# Antibody mutations against a blue copper protein

The target was a bacterial blue (type 1) copper domain-containing protein: MTVRAGTTVTWTNHDEEPHTVAASDGSFHSPGMGTGATFSHLFPATGTFDYVCSIHPMMHGTVVVTS

The starting Fv, heavy chain (HC) then light chain (LC), each numbered sequentially: VH: EVQLVESGGGLVQPGGSLRLSCAASGFTFSRYDAHWVRQAPGKGLEWVASIYSRKNLTSYADSVKGRFTISADTSKNTAYLQMNSLRAEDTAVYYCARLFFEEEKGEFELFFYWGQGTLVTVSS VL: DIQMTQSPSSLSASVGDRVTITCRASQSKVPIFAWYQQKPGKAPKLLIYSVSLRASGVPSRFSGSRSGTDFTLTISSLQPEDFATYYCQQNSGNSWTFGQGTKVEIK

Structure prediction before any mutation:
């Protein structure tokens, strides 16, 4: 997933089990997200931001932030 | 009663096979994840394998890749570890760990609950 | 794999002592980190998850913290029931890694 600096990214849980969104560098961490819950994070700076579900860590992704 | 029970351990010859089971009872266990961790006599903890069956995700320690297969039957809330081509160094107590949910005051509390382990002995 | 170097490997302390155990990660990307307690003949028990959060039923004398690649478990006032082996654990998304363990013995 690629966005420009200053973009807010929103995650939505569509699964029946709870999830989280946790940055691998520790810069953000959602609360537990039940079905339909959302979490948003503003990305002000360029970089590559890996994230995992802290409950199901084999679920992961990346946000690439460009200028 | 909430229980997580490993079974299927025993004595087996090198090159043999065993299938371990990890059965959870209680609605508060996830049906989709399971983790196997082993401990050789007098040694520390070693992760073996993990599954998240909702997304068909598995991972294995390098020491067991190609020999062990983790799987799950979500309808029975049971995970399995198929162990093939067993070696003496696979001798250990095998623990199953599974995600346990508790909702308290509108928040989820999450832990890995561990069974009591099943002993696998690989010896001639 | 991320290596976790746990220290000390053993220690002896008196009831009431402050005890500190450290794990050092070989890399800074450690999104999931936990501490476990294991008593002889028993399965490991989760103490601390997400670096600093106590699991349900864990006494407040147990605390966890992180500074860079160093993760610390502190027991503020050691009790007789805290005699055990302690393991750190990380998960980088694809694998778990445990520290080598720290055996805490009562003097």
């Amino acid at each position: 997933m690629t966005v420009r600096a200053g973009t807010t990214v929103t995650w939505t849980n569509h699964d029946e089990e709870p999830h989280t969104v946790a940055a691998s560098d520790g810069s953000f961490h959602s609360p537990g997200m039940g079905t339909g819950a959302t979490f948003s994070h503003l990305f002000p700076a360029t970089g590559t931001f890996d994230y995992v579900c802290s409950i199901h860590p084999m679920m992961h992704g990346t946000v690439v932030v460009t200028s | 009663e909430v229980q997580l029970v490993e079974s299927g351990g025993g004595l087996v010859q090198p090159g043999g096979s065993l299938r371990l089971s990890c059965a959870a009872s209680g609605f508060t266990f996830s049906r989709y994840d399971a983790h196997w961790v082993r401990q050789a006599p007098g040694k520390g903890l070693e992760w073996v394998a993990s599954i998240y069956s909702r997304k068909n995700l598995t991972s294995y320690a390098d020491s067991v890749k190609g020999r062990f297969t983790i799987s799950a039957d979500t309808s029975k809330n049971t995970a399995y570890l198929q162990m093939n081509s067993l070696r003496a160094e696979d001798t250990a107590v095998y623990y199953c760990a599974r995600l346990f949910f508790e909702e308290e005051k509108g928040e989820f509390e999450l832990f890995f609950y561990w069974g009591q382990g099943t002993l696998v002995t690989v010896s001639s | 794999d991320i290596q976790m170097t746990q220290s000390p490997s053993s220690l002896s302390a008196s009831v009431g002592d402050r005890v500190t155990i450290t794990c050092r990660a070989s890399q800074s990307k450690v999104p999931i980190f936990a501490w476990y307690q294991q008593k002889p003949g028993k399965a490991p028990k989760l103490l601390i998850y997400s670096v600093s959060l106590r699991a349900s039923g864990v006494p407040s004398r147990f605390s966890g913290s992180r500074s860079g690649t160093d993760f610390t478990l502190t027991i503020s006032s050691l009790q007789p029931e805290d005699f055990a082996t302690y393991y750190c654990q990380q998960n980088s998304g694809n694998s778990w890694t445990f520290g080598q363990g720290t055996k805490v013995e009562i003097k």

All structures and binding outcomes here were computed, not measured.

## CDR-H3 and the target's G34 region

Step 1 combined HC G106Y and HC F111E. The starting model was too uncertain to assign contacts to either old residue. The predicted effect on binding was favorable, and this became the parent, the design to beat. HC Y106 paired backbones with target G34, hydrogen-bonded to the G36 backbone and lay against G36 and A37, while HC E111 made no lasting contact. Small target residues plausibly leave room for a ring, though neither mutation was tested alone.

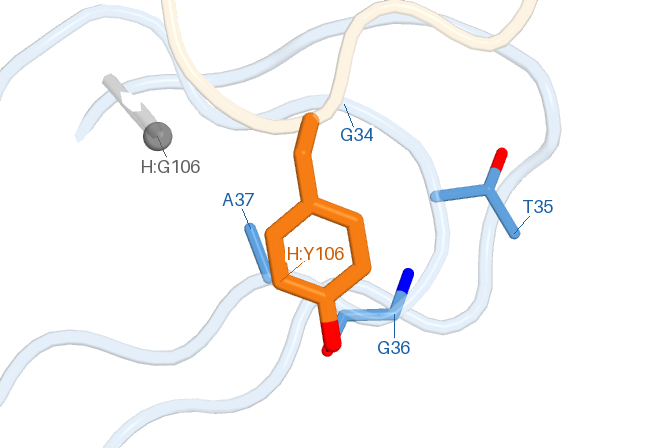
HC G106Y near target G34 to A37, with the old side chain gray, the new one orange and target residues blue. Throughout, dashed lines are the polar contacts of just the one model drawn; only those that persist from model to model count as bonds in the text.

Step 2 tried HC F101D and HC Y106S, replacing rings that touched target P18 and G34, and G34, G36 and A37, respectively. By the model's reckoning, this bound more weakly. HC D101 kept only P18, and HC S106 lost G36. Smaller polar side chains probably covered this surface less well.

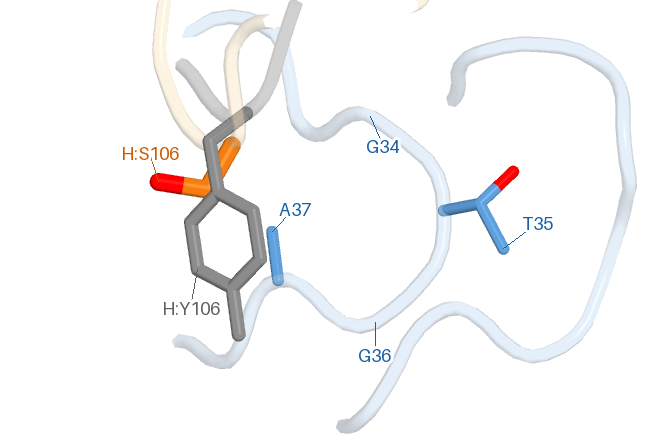
HC Y106S beside target G34 to A37.

Step 3 changed the ring on target P18 and G34 alone, with HC F101P. Versus the parent, predicted binding was worse. The proline held no contact, and HC Y32 and HC K55 lost target E17. Like step 2, this suggested the position needed a large hydrophobic group.

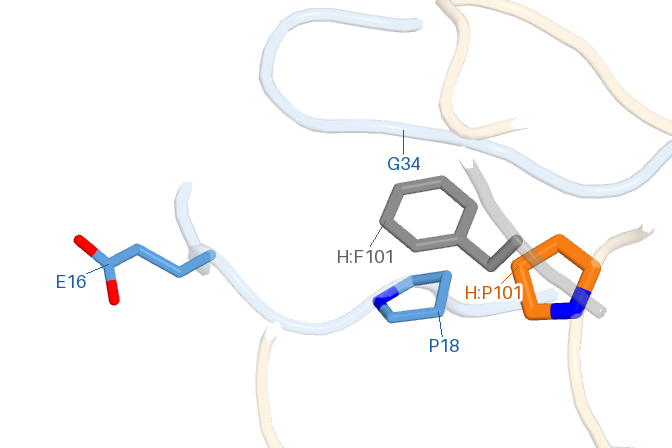
HC F101P near target E16, P18 and G34.

## CDR-L1

Step 4 was LC I32L, where isoleucine rested on target V52, S54 and P57. The computed effect was favorable, making this the parent. Leucine touched only S54 in this model, but LC P31 gained a backbone hydrogen bond to target S24, and LC V51 reached G26. Moving the side chain's branch point may have let the light chain settle differently.

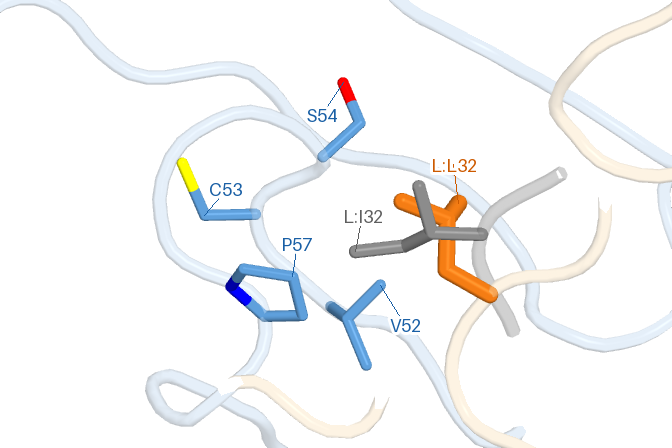
LC I32L beside target V52, S54 and P57.

Step 5, LC V30L, enlarged a valine that only grazed target S24. The model rated it a far weaker binder. The leucine gained a backbone hydrogen bond to S24, so the contacts did not explain the drop.

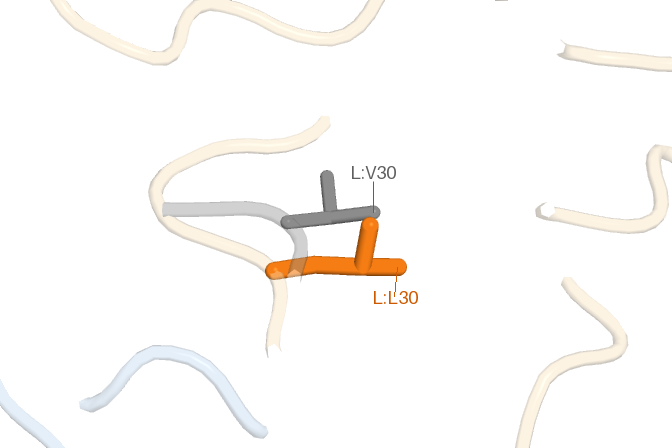
LC V30L, with no target residue close enough to draw.

## Aromatics in CDR-H2 and CDR-H3

Step 6 paired HC Y52L with HC E107I. The tyrosine had touched target H56 and M58, and the glutamate P31. Against the parent, the pair was predicted to bind worse. HC I107 kept its contact, but HC L52 lost H56 and LC N91 lost P57. Leucine may have been too small to span that loop.

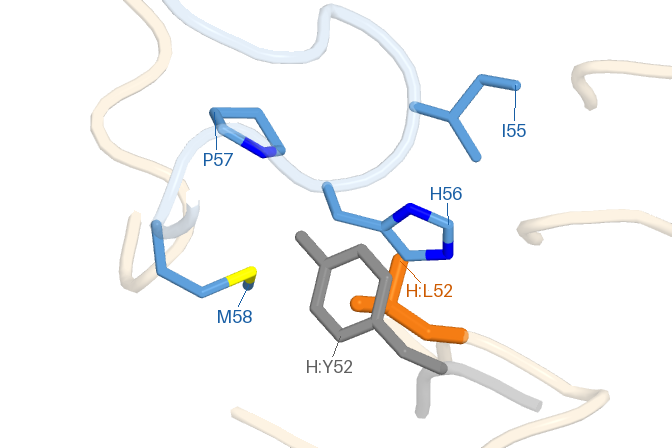
HC Y52L beside target I55 to M58.

Step 7 made HC F108Y and LC P31T. The phenylalanine covered target P18, G32 and M33 and paired backbones with G32, while the proline's backbone bonded to S24. The predicted effect was unfavorable. HC Y108 kept everything and added G34, but LC T31 traded S24 for V52, and LC V51 left G26. HC D33 also neared the like-charged target E17. Reversing step 4's gains was one possible cause.

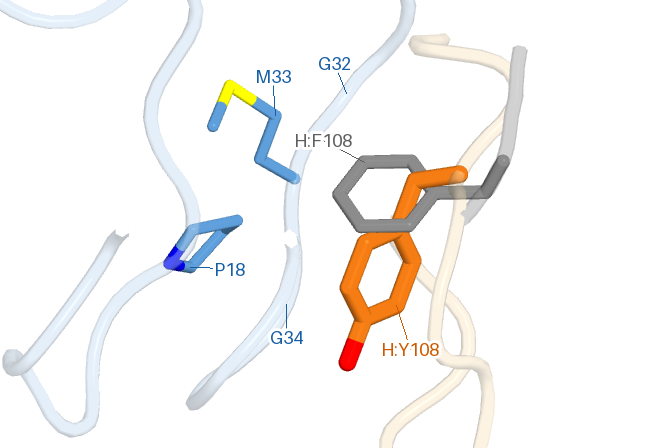
HC F108Y against target P18 and G32 to G34.

Step 8 combined HC Y106W, at the ring on target G34, G36 and A37, with HC L110A, at a leucine on T20 and I55. In the model, this was a much weaker binder. The pose shifted: HC W106 moved to P18, G32 and I55, HC A110 kept only I55, and HC F108 lost its backbone bond to G32. The larger ring, the shortened leucine or both may have unseated the loop.

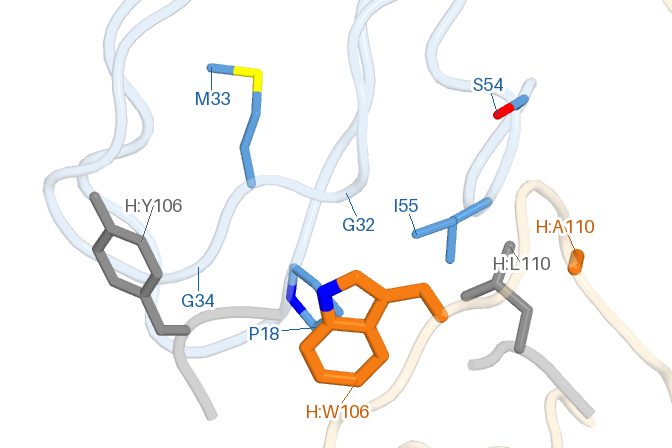
HC Y106W and HC L110A near target P18, G32 to G34, S54 and I55.

## The target's I55 to M58 loop

Step 9 introduced HC D33P and HC E103Y, replacing acids with no steady target contact. Versus the parent, predicted binding improved, and both were carried forward. HC P33 settled against target I55, while HC Y103 made no lasting contact. A nonpolar ring likely suited isoleucine better than a carboxylate did, but the two mutations' contributions could not be separated.

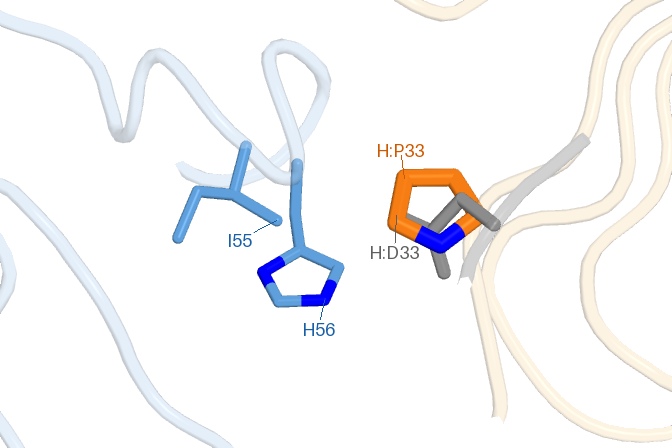
HC D33P beside target I55 and H56.

Step 10 was LC G93R, at a glycine that just brushed target P57 and M58. Its computed effect was strongly unfavorable. Arginine reached H60 in a shifted pose, with HC Y52 off P57 and HC Y106 off G34 and G36. There was probably too little room for a long side chain.

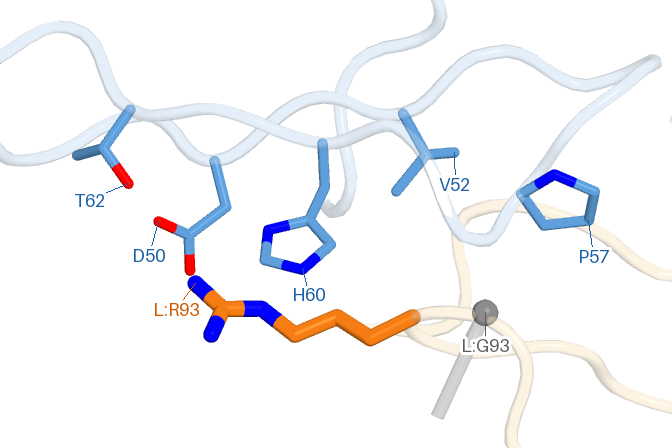
LC G93R near target D50, V52, P57, H60 and T62.

## CDR-H3 and neighboring loops

Step 11, HC F108M, replaced the ring on target P18, G32 and M33. The model judged it a weaker binder. Methionine held no contact, and HC Y106 also lost G34, G36 and A37. The flat, rigid ring apparently helped anchor the loop.

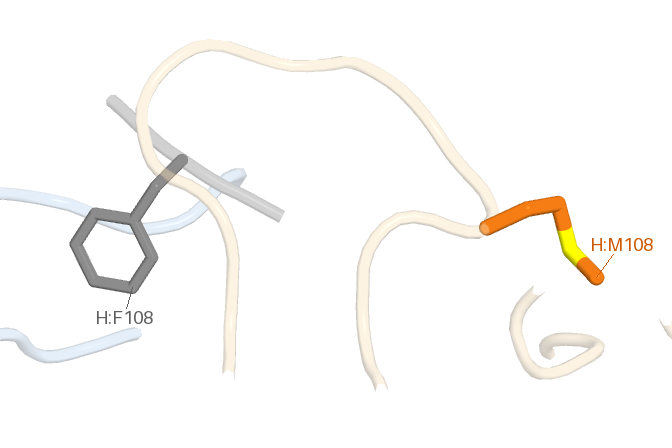
HC F108M, with no target residue within drawing range.

Step 12 paired HC Y106G, removing the ring on target G36 and A37, with LC G93L, at the glycine skimming P57 and M58. Relative to the parent, predicted binding was far worse. LC L93 touched M58, but HC G106 detached, HC F108 lost its bond to G32 and HC L110 left I55. A floppier loop, crowding at LC 93 or both could have been responsible.

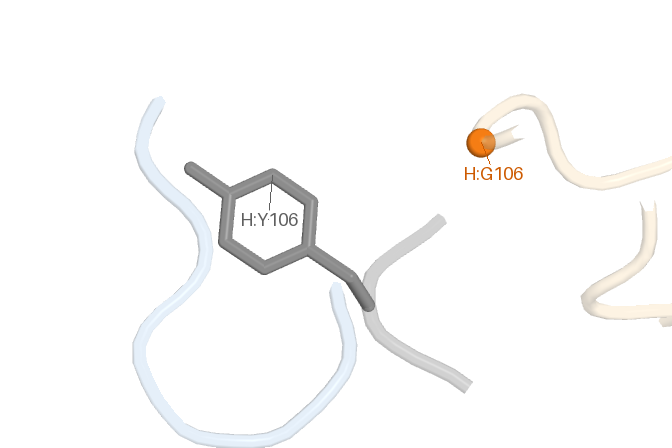
HC Y106G, with no target residue near enough to show.

Step 13 made HC E107D and LC S50H. The glutamate lay on target P31, and the serine lightly touched A22, A23, G26 and H29. The predicted effect was strongly unfavorable. LC H50 met A22 and hydrogen-bonded to S54, yet HC D107 lost its contact and HC Y106 came away too. Aspartate may have been too short, or histidine too bulky.

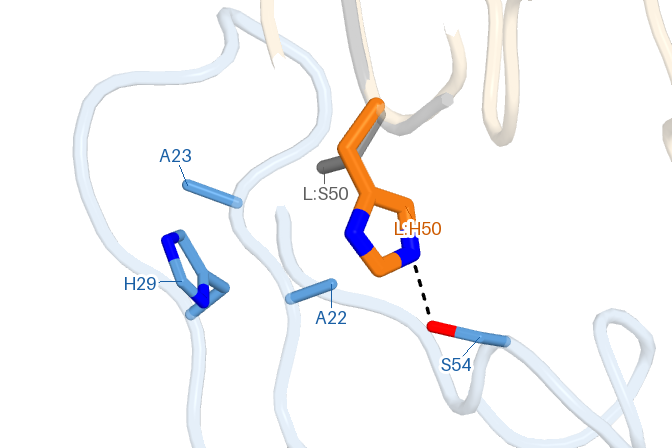
LC S50H among target A22, A23, H29 and S54.

Step 14 tried HC Y106F, at the residue contacting target G34, G36 and A37, with LC N91D, at an asparagine on P57. By the model's estimate, binding weakened. LC D91 stayed on P57, but HC F106 made no steady contact. The missing hydroxyl may have mattered, as may the new charge beside proline.

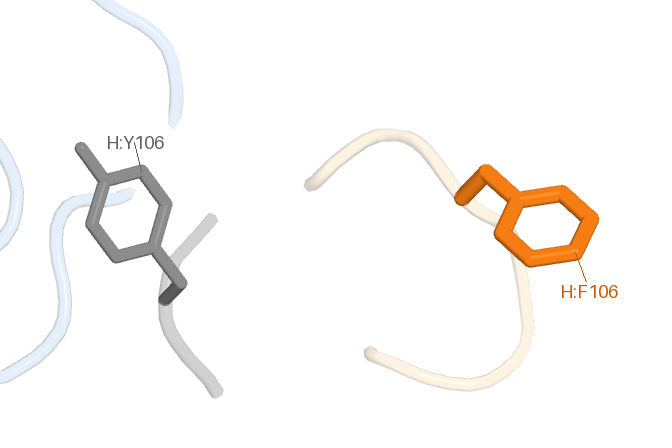
HC Y106F, with no target residue close enough to appear.

Step 15 combined HC Y52R, at the ring spanning target H56 to M58, with LC L53P, at a leucine on H29. Compared with the parent, it was predicted to bind far worse. HC R52 formed a salt bridge with E17 but gave up P57 and M58, and LC P53 lost H29. The charge pair apparently could not make up for lost packing.

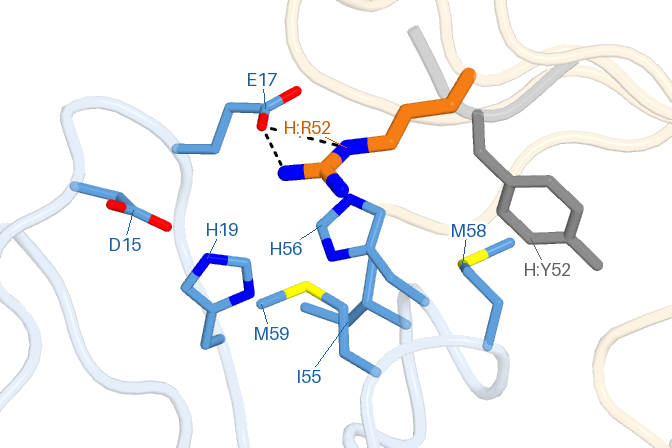
HC Y52R near target E17 and I55 to M59.

## What this target wants

The best design came from step 9. It carried HC D33P, E103Y, G106Y and F111E plus LC I32L, and was predicted to bind far better than the start, with a confidently modelled interface.

Its sequence: VH: EVQLVESGGGLVQPGGSLRLSCAASGFTFSRYPAHWVRQAPGKGLEWVASIYSRKNLTSYADSVKGRFTISADTSKNTAYLQMNSLRAEDTAVYYCARLFFEYEKYEFELEFYWGQGTLVTVSS VL: DIQMTQSPSSLSASVGDRVTITCRASQSKVPLFAWYQQKPGKAPKLLIYSVSLRASGVPSRFSGSRSGTDFTLTISSLQPEDFATYYCQQNSGNSWTFGQGTKVEIK

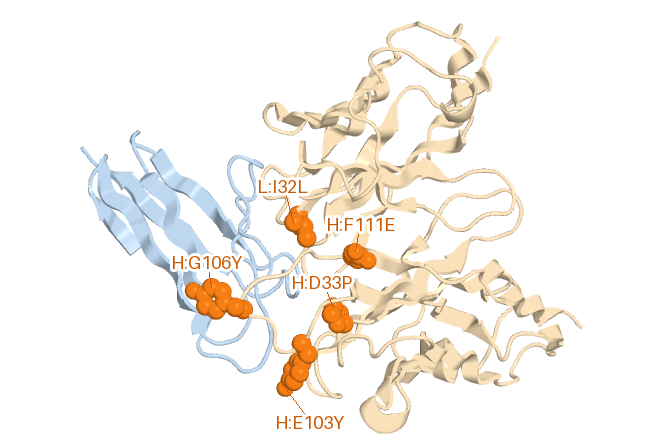
The final complex, with the target pale blue, the binder pale orange and changed side chains as orange spheres.

The predictions favored a CDR-H3 pairing backbones with target G32 and G34, supported by phenylalanines at HC 101 and 108 on P18 and tyrosine at HC 106 on G36 and A37. The target's I55 to M58 loop suited nonpolar and aromatic partners: HC P33, L99 and L110 on I55, and HC Y52 across H56 to M58. On the other side, they favored LC L32, which finally touched V52, S54 and P57, with LC P31 bonding to S24 and LC L53 on H29.

They argued against removing those aromatic rings or enlarging LC V30 and LC G93, and less directly against enlarging LC S50 or shortening HC E107. A new hydrogen bond or salt bridge did not rescue predicted binding in variants that lost these anchors.